The starting design was a nanobody (VHH) against D-aminoacyl-tRNA deacylase from Acaryochloris marina. All structures and binding outcomes here were predicted by computer, not measured.

Target sequence: MRIILQRVNESRVEVAGQIIGRIEKGLNLLVGITPSDTDQEVAWMARKCLELRIFPDQSGKLSQSVQDIEGGLLVISQFTLYGDCRKGRRPSFDKAAPGAMAEQIYEQFVTKLRASGLQVETGQFGAMMNVYIENDGPVTLILEREAESER

Starting design: QVQLQESGGGLVQPGGSLRLSCAASGGTSSIYGMSWVRQAPGEGREWVSSIRFKSGKTFYADSVKGRFTIARDNVKNTLYLLMDSLKSDDTAVYYCAKIELDDDDDLIEHWGQGTQVTVSS

Predicted starting complex, target first:
């Protein structure tokens, strides 16, 4: 499971010219799912998104989580985070989960974030989306968690 | 140790109303918020509503907006879900959920045992 996490002053997603999700101060999350992702990867990733202290307190120290500031979460499916660009001029997406599997795991992840009680907004899974991100800082983190292979 | 206990479910006709309760006991943290989540037979869990304790902000799934109201009683440490204009699609087990930090700042999810709501014509 891969997430591009961005601290934002605001963020929104549009489909066919319509805003279908919008937050103000909070986190924009671009979420990639791989076939090996389980409840463990989903839970770990949800915990990290909720607990990371990347918001400043009154002194400017990064001591606050999205939960501490009562922030919003905009959660956008982004299979291209599994794009492998190491060979040739065309990215490979072989490590991305297929649509129905990816949607199921993505919805489980969204459900865990909503259990926090925070505002959680989503895009439309599988749609062509315009995502508008006002990155605050900027602050961008790459979160990655994958299941271990075993026989 | 947080314990959550739902109650108030039952059988109701379409268009009817119910009030669900969630009694919370144990634990030392209630600084974030609580949620209602439901699960219909053979389906995944579906988020219903949330409330943030500090701000008092409330959020609803589109499927229940305008029909359900989340509320809390801080004195009784009780979460409510007021359900009006019930439809057959609202038939599910309803869970309350809470997230808190432990002493090591790890997130811990707490879930109740659930209460059955059945809406039948």
């Amino acid at each position: 499971m891969r997430i591009i996490l961005q601290r934002v002053n605001e963020s929104r997603v549009e489909v066919a010219g319509q805003i279908i999700g919008r937050i103000e101060k909070g986190l924009n999350l671009l979420v990639g799912i791989t076939p090996s992702d389980t409840d463990q990867e989903v839970a770990w990733m949800a915990r990290k998104c909720l607990e990371l202290r990347i918001f400043p307190d009154q002194s400017g120290k990064l001591s606050q989580s999205v939960q501490d500031i009562e922030g919003g979460l905009l959660v956008i499916s982004q299979f291209t985070l599994y794009g492998d660009c190491r060979k040739g001029r065309r990215p490979s997406f072989d490590k991305a989960a297929p649509g129905a599997m990816a949607e199921q795991i993505y919805e489980q992840f969204v459900t865990k974030l909503r259990a926090s009680g925070l505002q959680v907004e989503t895009g439309q899974f599988g749609a062509m989306m315009n995502v508008y991100i006002e990155n605050d800082g900027p602050v961008t983190l790459i979160l990655e968690r994958e299941a271990e292979s075993e026989r | 140790q947080v314990q959550l206990q739902e109650s108030g479910g039952g059988l109701v006709q379409p268009g009817g109303s119910l009030r669900l309760s969630c009694a919370a006991s144990g634990g030392t943290s209630s600084i974030y918020g609580m949620s209602w989540v439901r699960q219909a037979p053979g389906e995944g869990r579906e988020w219903v509503s949330s409330i943030r304790f500090k701000s008092g902000k409330t959020f609803y799934a589109d499927s229940v907006k305008g029909r359900f109201t989340i509320a809390r009683d801080n004195v009784k440490n009780t979460l409510y879900l007021l359900m009006d204009s019930l439809k057959s699609d609202d038939t599910a087990v309803y869970y309350c959920a809470k997230i808190e930090l432990d002493d090591d700042d790890d997130l811990i999810e707490h879930w109740g045992q659930g209460t059955q709501v059945t809406v039948s014509s």

Numbering runs sequentially along each chain, not by an antibody scheme. The binder's CDR2 lay against the target's loops: Arg52 formed a salt bridge with Glu70 and hydrogen bonds with Gln67 and the Ser116 backbone, while Phe59 covered Leu118 and Gln119. CDR1 Tyr32 rested on target Gln67, and framework Trp47 on target Arg114. CDR3 met the target's helices, with Ile99 on Ala115 and Ser116, Leu107 on Arg47 and Leu50, and Glu109 paired with Lys112.

## Round 1: D106E

Predicted binding strength for D106E seemed level with the starting design, which remained the parent sequence. CDR3 Asp106 had sat near the like charge of target Glu51. The longer glutamate kept that charge and only grazed Glu51.

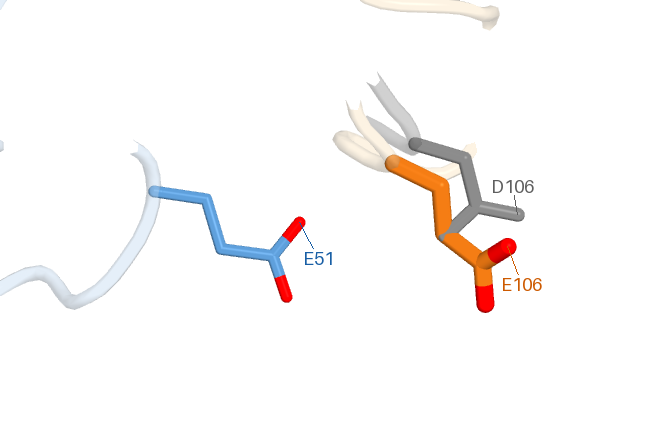
D106E beside target Glu51, with the old side chain gray, the new one orange and the target's residues blue. Here and below, any dashes link polar atoms that lie close in one sampled model; the text follows the consensus of the predictions, so the two can differ.

## Round 2: Y32T

The short version for Y32T was a prediction of worse binding. The tyrosine had lain against target Gln67, which the shorter threonine may have failed to cover, though the variant could not be placed reliably.

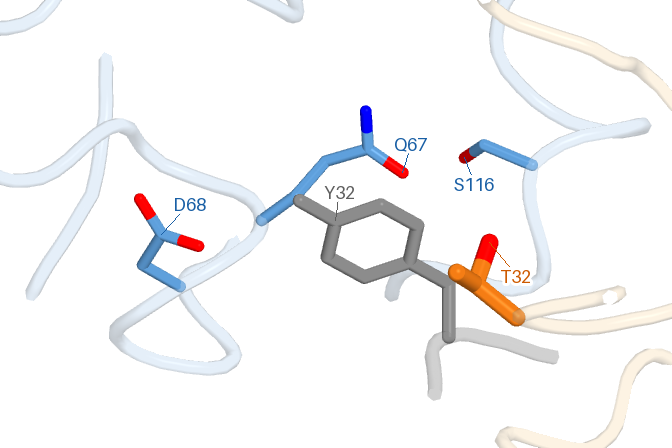
Y32T with target Gln67, Asp68 and Ser116.

## Round 3: Y32K and I99V

The variant with Y32K and I99V was expected to gain affinity, and it became the parent sequence. Lys32 brushed target Gln67, Asp68 and Ser116, bringing a positive charge near an acid. The smaller Val99 still sat on target Ala115 and Ser116, and binder Leu101 gained contact with target Arg47. Neither change could be credited alone.

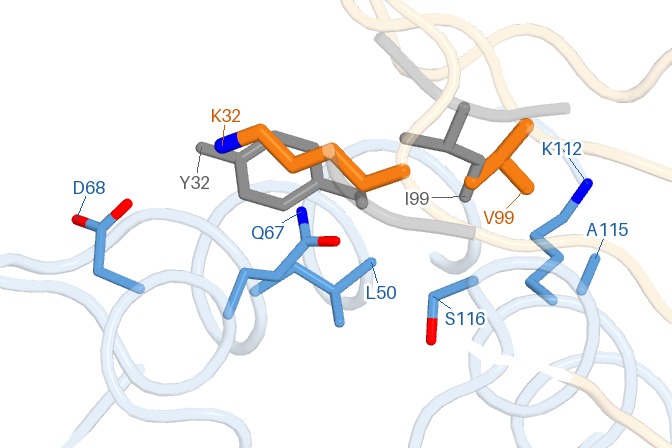
Y32K and I99V with target Leu50, Gln67, Asp68, Lys112, Ala115 and Ser116.

## Round 4: K32L

For K32L, the model indicated essentially unaltered binding, and lysine stayed. Leu32 settled on target Gln67 and the binder shifted. Its Ser35 gained a hydrogen bond to the target's Ala115 backbone while its Ser55 lost one to Glu70, perhaps an even trade.

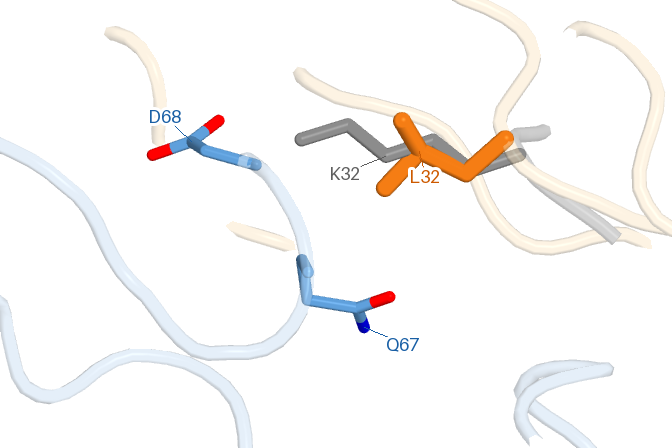
K32L with target Gln67 and Asp68.

## Round 5: M34W

The binder bearing M34W was predicted to engage the target less tightly than the parent sequence. CDR1 Met34 had skimmed target Ala115, Ser116 and Gly117. No dependable pose emerged with tryptophan, whose rings may have been too bulky here.

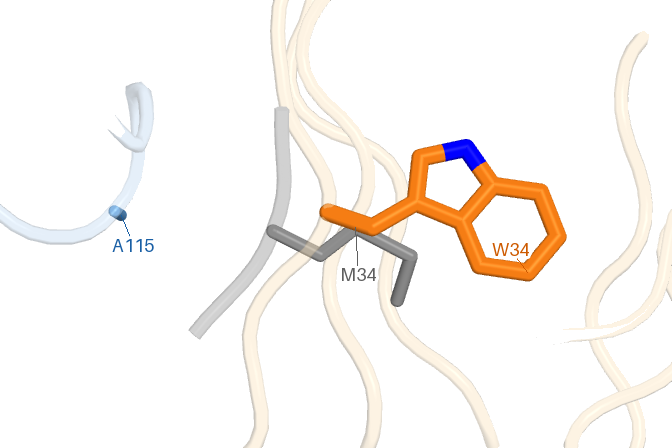
M34W beside target Ala115.

## Round 6: M34Q

Computed binding strength for M34Q seemed higher than for the parent sequence, and the change was kept. Glutamine, polar but similar in size, made the same faint contacts as methionine. Binder Leu107 came against target Leu50, so the benefit may have been indirect.

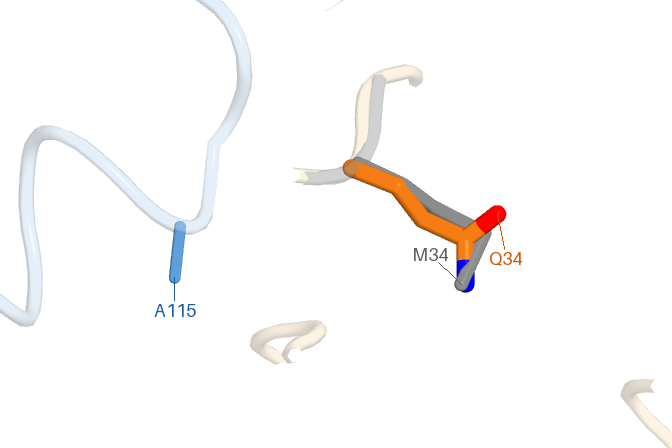
M34Q beside target Ala115.

## Round 7: D106Y

In short, D106Y was predicted to bind better, and it was carried forward. Asp106 had only grazed target Arg47, whereas Tyr106 lay against target Gln40, Ala43 and Trp44 and hydrogen-bonded to Arg145. A ring with a polar tip plausibly suited this mixed surface. Binder Leu107 also gained a backbone hydrogen bond with target Ala43.

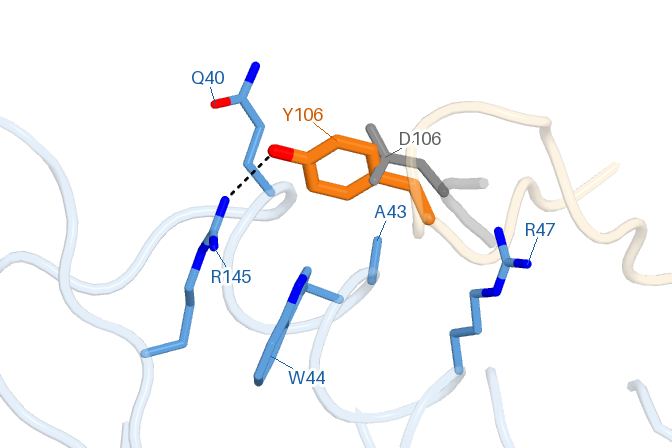
D106Y with target Gln40, Ala43, Trp44, Arg47 and Arg145.

## Round 8: Q34M

The Q34M reversion was expected to keep about the affinity of the parent sequence, and glutamine stayed. Position 34 remained in light contact. Binder Gly33 regained a backbone hydrogen bond with target Ser116 while binder Leu107 left target Lys112, effects that may have cancelled.

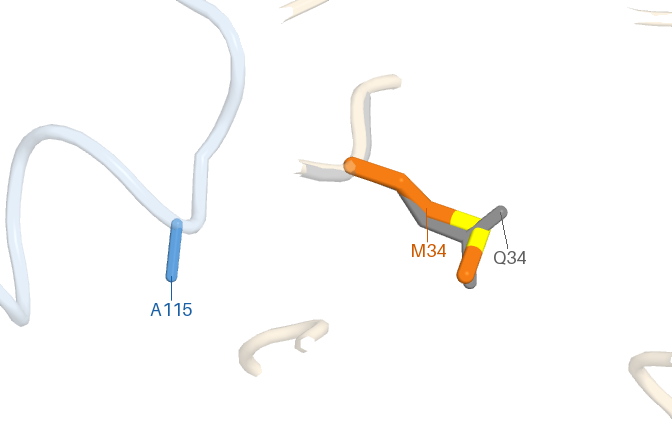
Q34M beside target Ala115.

## Round 9: S55N

For S55N, the model indicated severely impaired binding. CDR2 Ser55 had nestled against target Glu70 and hydrogen-bonded to it. The larger amide may not have fitted where the small hydroxyl did, although the variant's pose was too uncertain to tell.

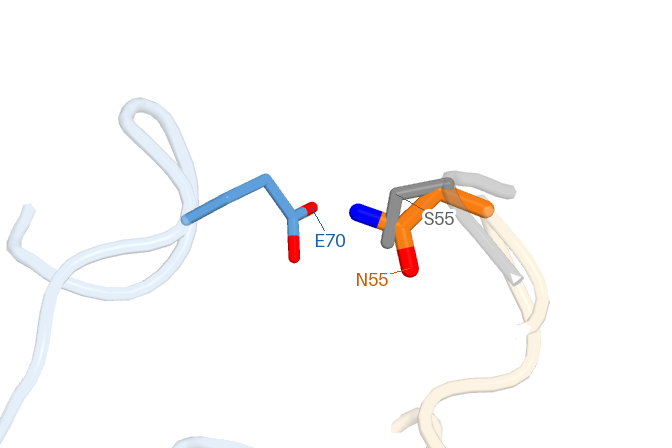
S55N beside target Glu70.

## Round 10: K32L

The binder bearing K32L was now predicted to engage the target far less tightly than the parent sequence. Leucine pressed on target Gln67 and Ser116, which lysine had only brushed. Binder Ser50 lost contact with target Gly117, but other contacts formed, leaving the large drop unexplained. A change tolerated in round 4 proved costly in this background.

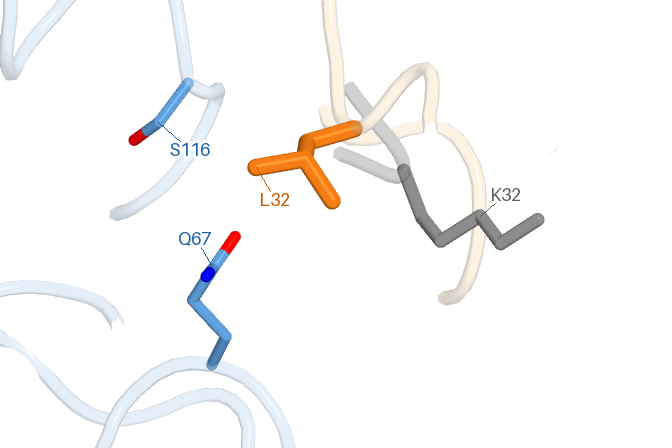
K32L with target Gln67 and Ser116.

## Round 11: I31T

Predicted binding strength for I31T seemed slightly higher, and the change joined the parent sequence. Neither residue at this CDR1 position touched the target steadily. The gain was perhaps indirect: binder Gly33 recovered its backbone hydrogen bond with target Ser116, and binder Glu109 no longer sat near the like charge of target Asp39.

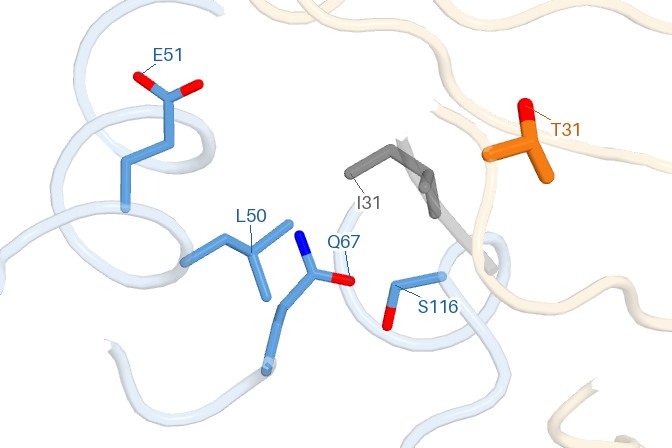
I31T with target Leu50, Glu51, Gln67 and Ser116.

## Round 12: Q34Y

The forecast for Q34Y was worse binding. Tyr34 kept only a glancing contact with target Gly117, and the binder shifted, possibly to accommodate the ring. Despite new contacts elsewhere, binder Gly33 and Ser55 lost their hydrogen bonds to target Ser116 and Glu70, respectively.

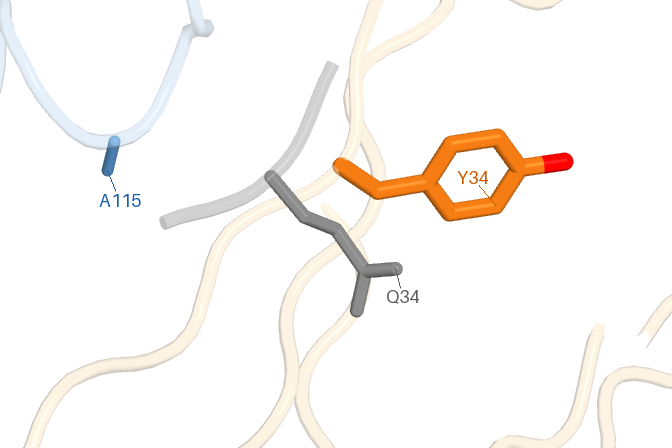
Q34Y beside target Ala115.

## Round 13: Q34M

Tried with Thr31 present, Q34M was predicted to lose affinity, though with some doubt. Methionine made the same light contacts as glutamine. The backbone bond between binder Gly33 and target Ser116 disappeared, a possible cost, although the same change had restored it in round 8.

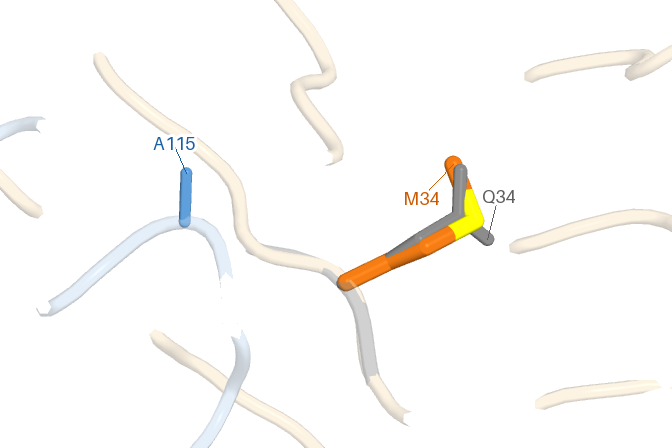
Q34M beside target Ala115.

## Round 14: D105G

Modelled binding for D105G was greatly impaired, and no reliable pose was found. CDR3 Asp105 had formed a salt bridge with target Arg47. Glycine removed that charge and may also have loosened the loop.

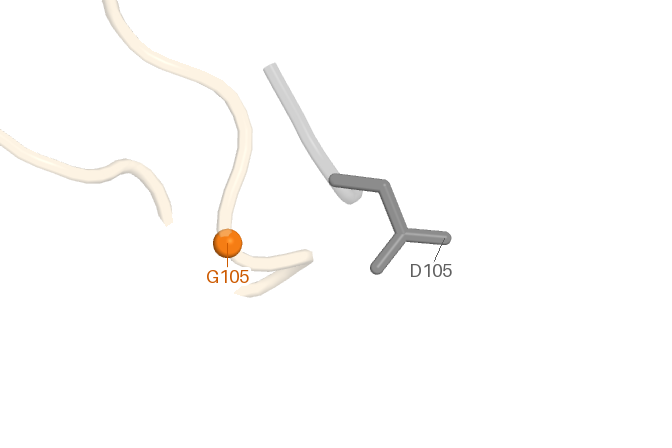
D105G, with the old binder laid onto the new pose and no target residue near enough to draw.

## Round 15: G33N

The binder bearing G33N was predicted to hold the target far less tightly than the parent sequence. Gly33 had bonded backbone to backbone with target Ser116. Adding a side chain may have blocked that close approach, though the new pose was uncertain.

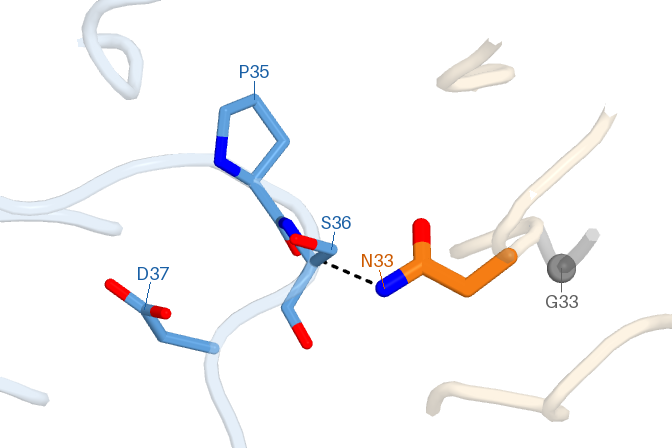
G33N, with the old binder laid onto the new pose, near target Pro35, Ser36 and Asp37.

## Round 16: K32N

Computed binding strength for K32N seemed lower than for the parent sequence. By now Lys32 lay on target Gln67 and formed a salt bridge with Asp68. The shorter, neutral asparagine merely brushed target Gln67 and Ser116, suggesting that reach and charge mattered in this background.

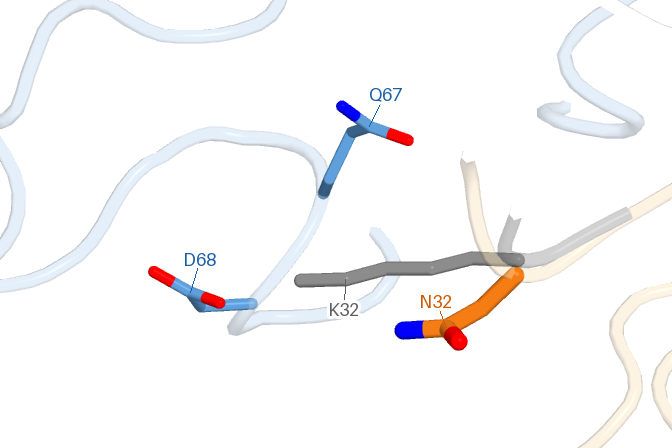
K32N with target Gln67 and Asp68.

## Round 17: Y106E

The prediction for Y106E was better binding, and the change was kept. Glutamate gave up the tyrosine's contacts with target Gln40, Ala43, Trp44 and Arg145 and only grazed Arg47, which now hydrogen-bonded to the binder's backbone at Asp105 instead of Asp102. Attraction to that arginine may have helped, but the contacts did not fully explain the gain, and glutamate had offered nothing over aspartate in round 1.

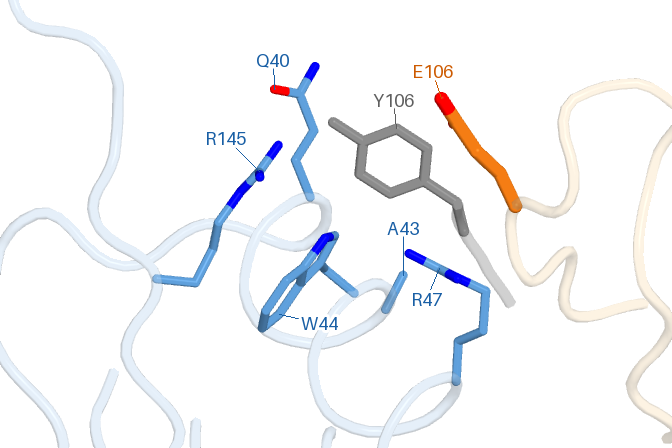
Y106E with target Gln40, Ala43, Trp44, Arg47 and Arg145.

## The final design and the target's preferences

Round 17 gave the best design, predicted to bind far better than the start. Its net changes were I31T, Y32K, M34Q, I99V and D106E.

Final design: QVQLQESGGGLVQPGGSLRLSCAASGGTSSTKGQSWVRQAPGEGREWVSSIRFKSGKTFYADSVKGRFTIARDNVKNTLYLLMDSLKSDDTAVYYCAKVELDDDDELIEHWGQGTQVTVSS

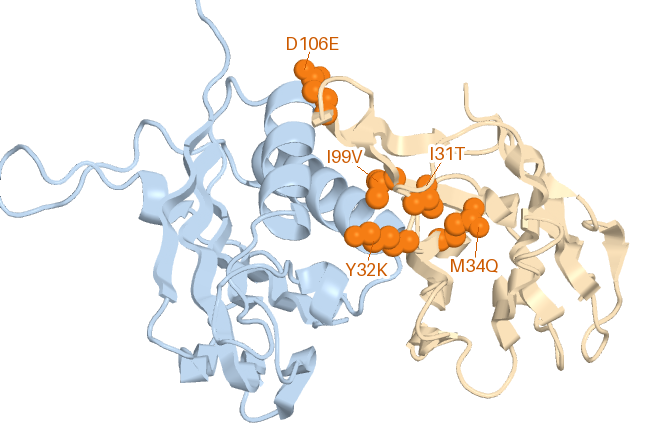
The final complex, with the target pale blue, the binder pale orange and side chains that differ from the start as orange spheres.

The predictions favored a binder that gripped the target's Gln67, Asp68 and Glu70 through long, positive side chains at 32 and 52 and a small hydroxyl at 55, with Gly33 close against target Ser116. The binder's hydrophobic Trp47, Phe59 and Val99 covered the target from Arg114 to Gln119, while its Leu101 and Leu107 lay around target Arg47 and its Glu109 paired with target Lys112. Positions 47, 52, 59, 101, 107 and 109 were never varied, so their roles rested on modelled contacts alone.

The predictions also favored aspartate at binder position 105, glutamine at 34 (with methionine sometimes comparable) and, slightly, threonine at 31. At 106, tyrosine beat aspartate, and glutamate later beat tyrosine. They disfavored aromatic bulk at 34, short polar residues at 32, asparagine at 33 or 55, glycine at 105 and, in the later background, leucine at 32.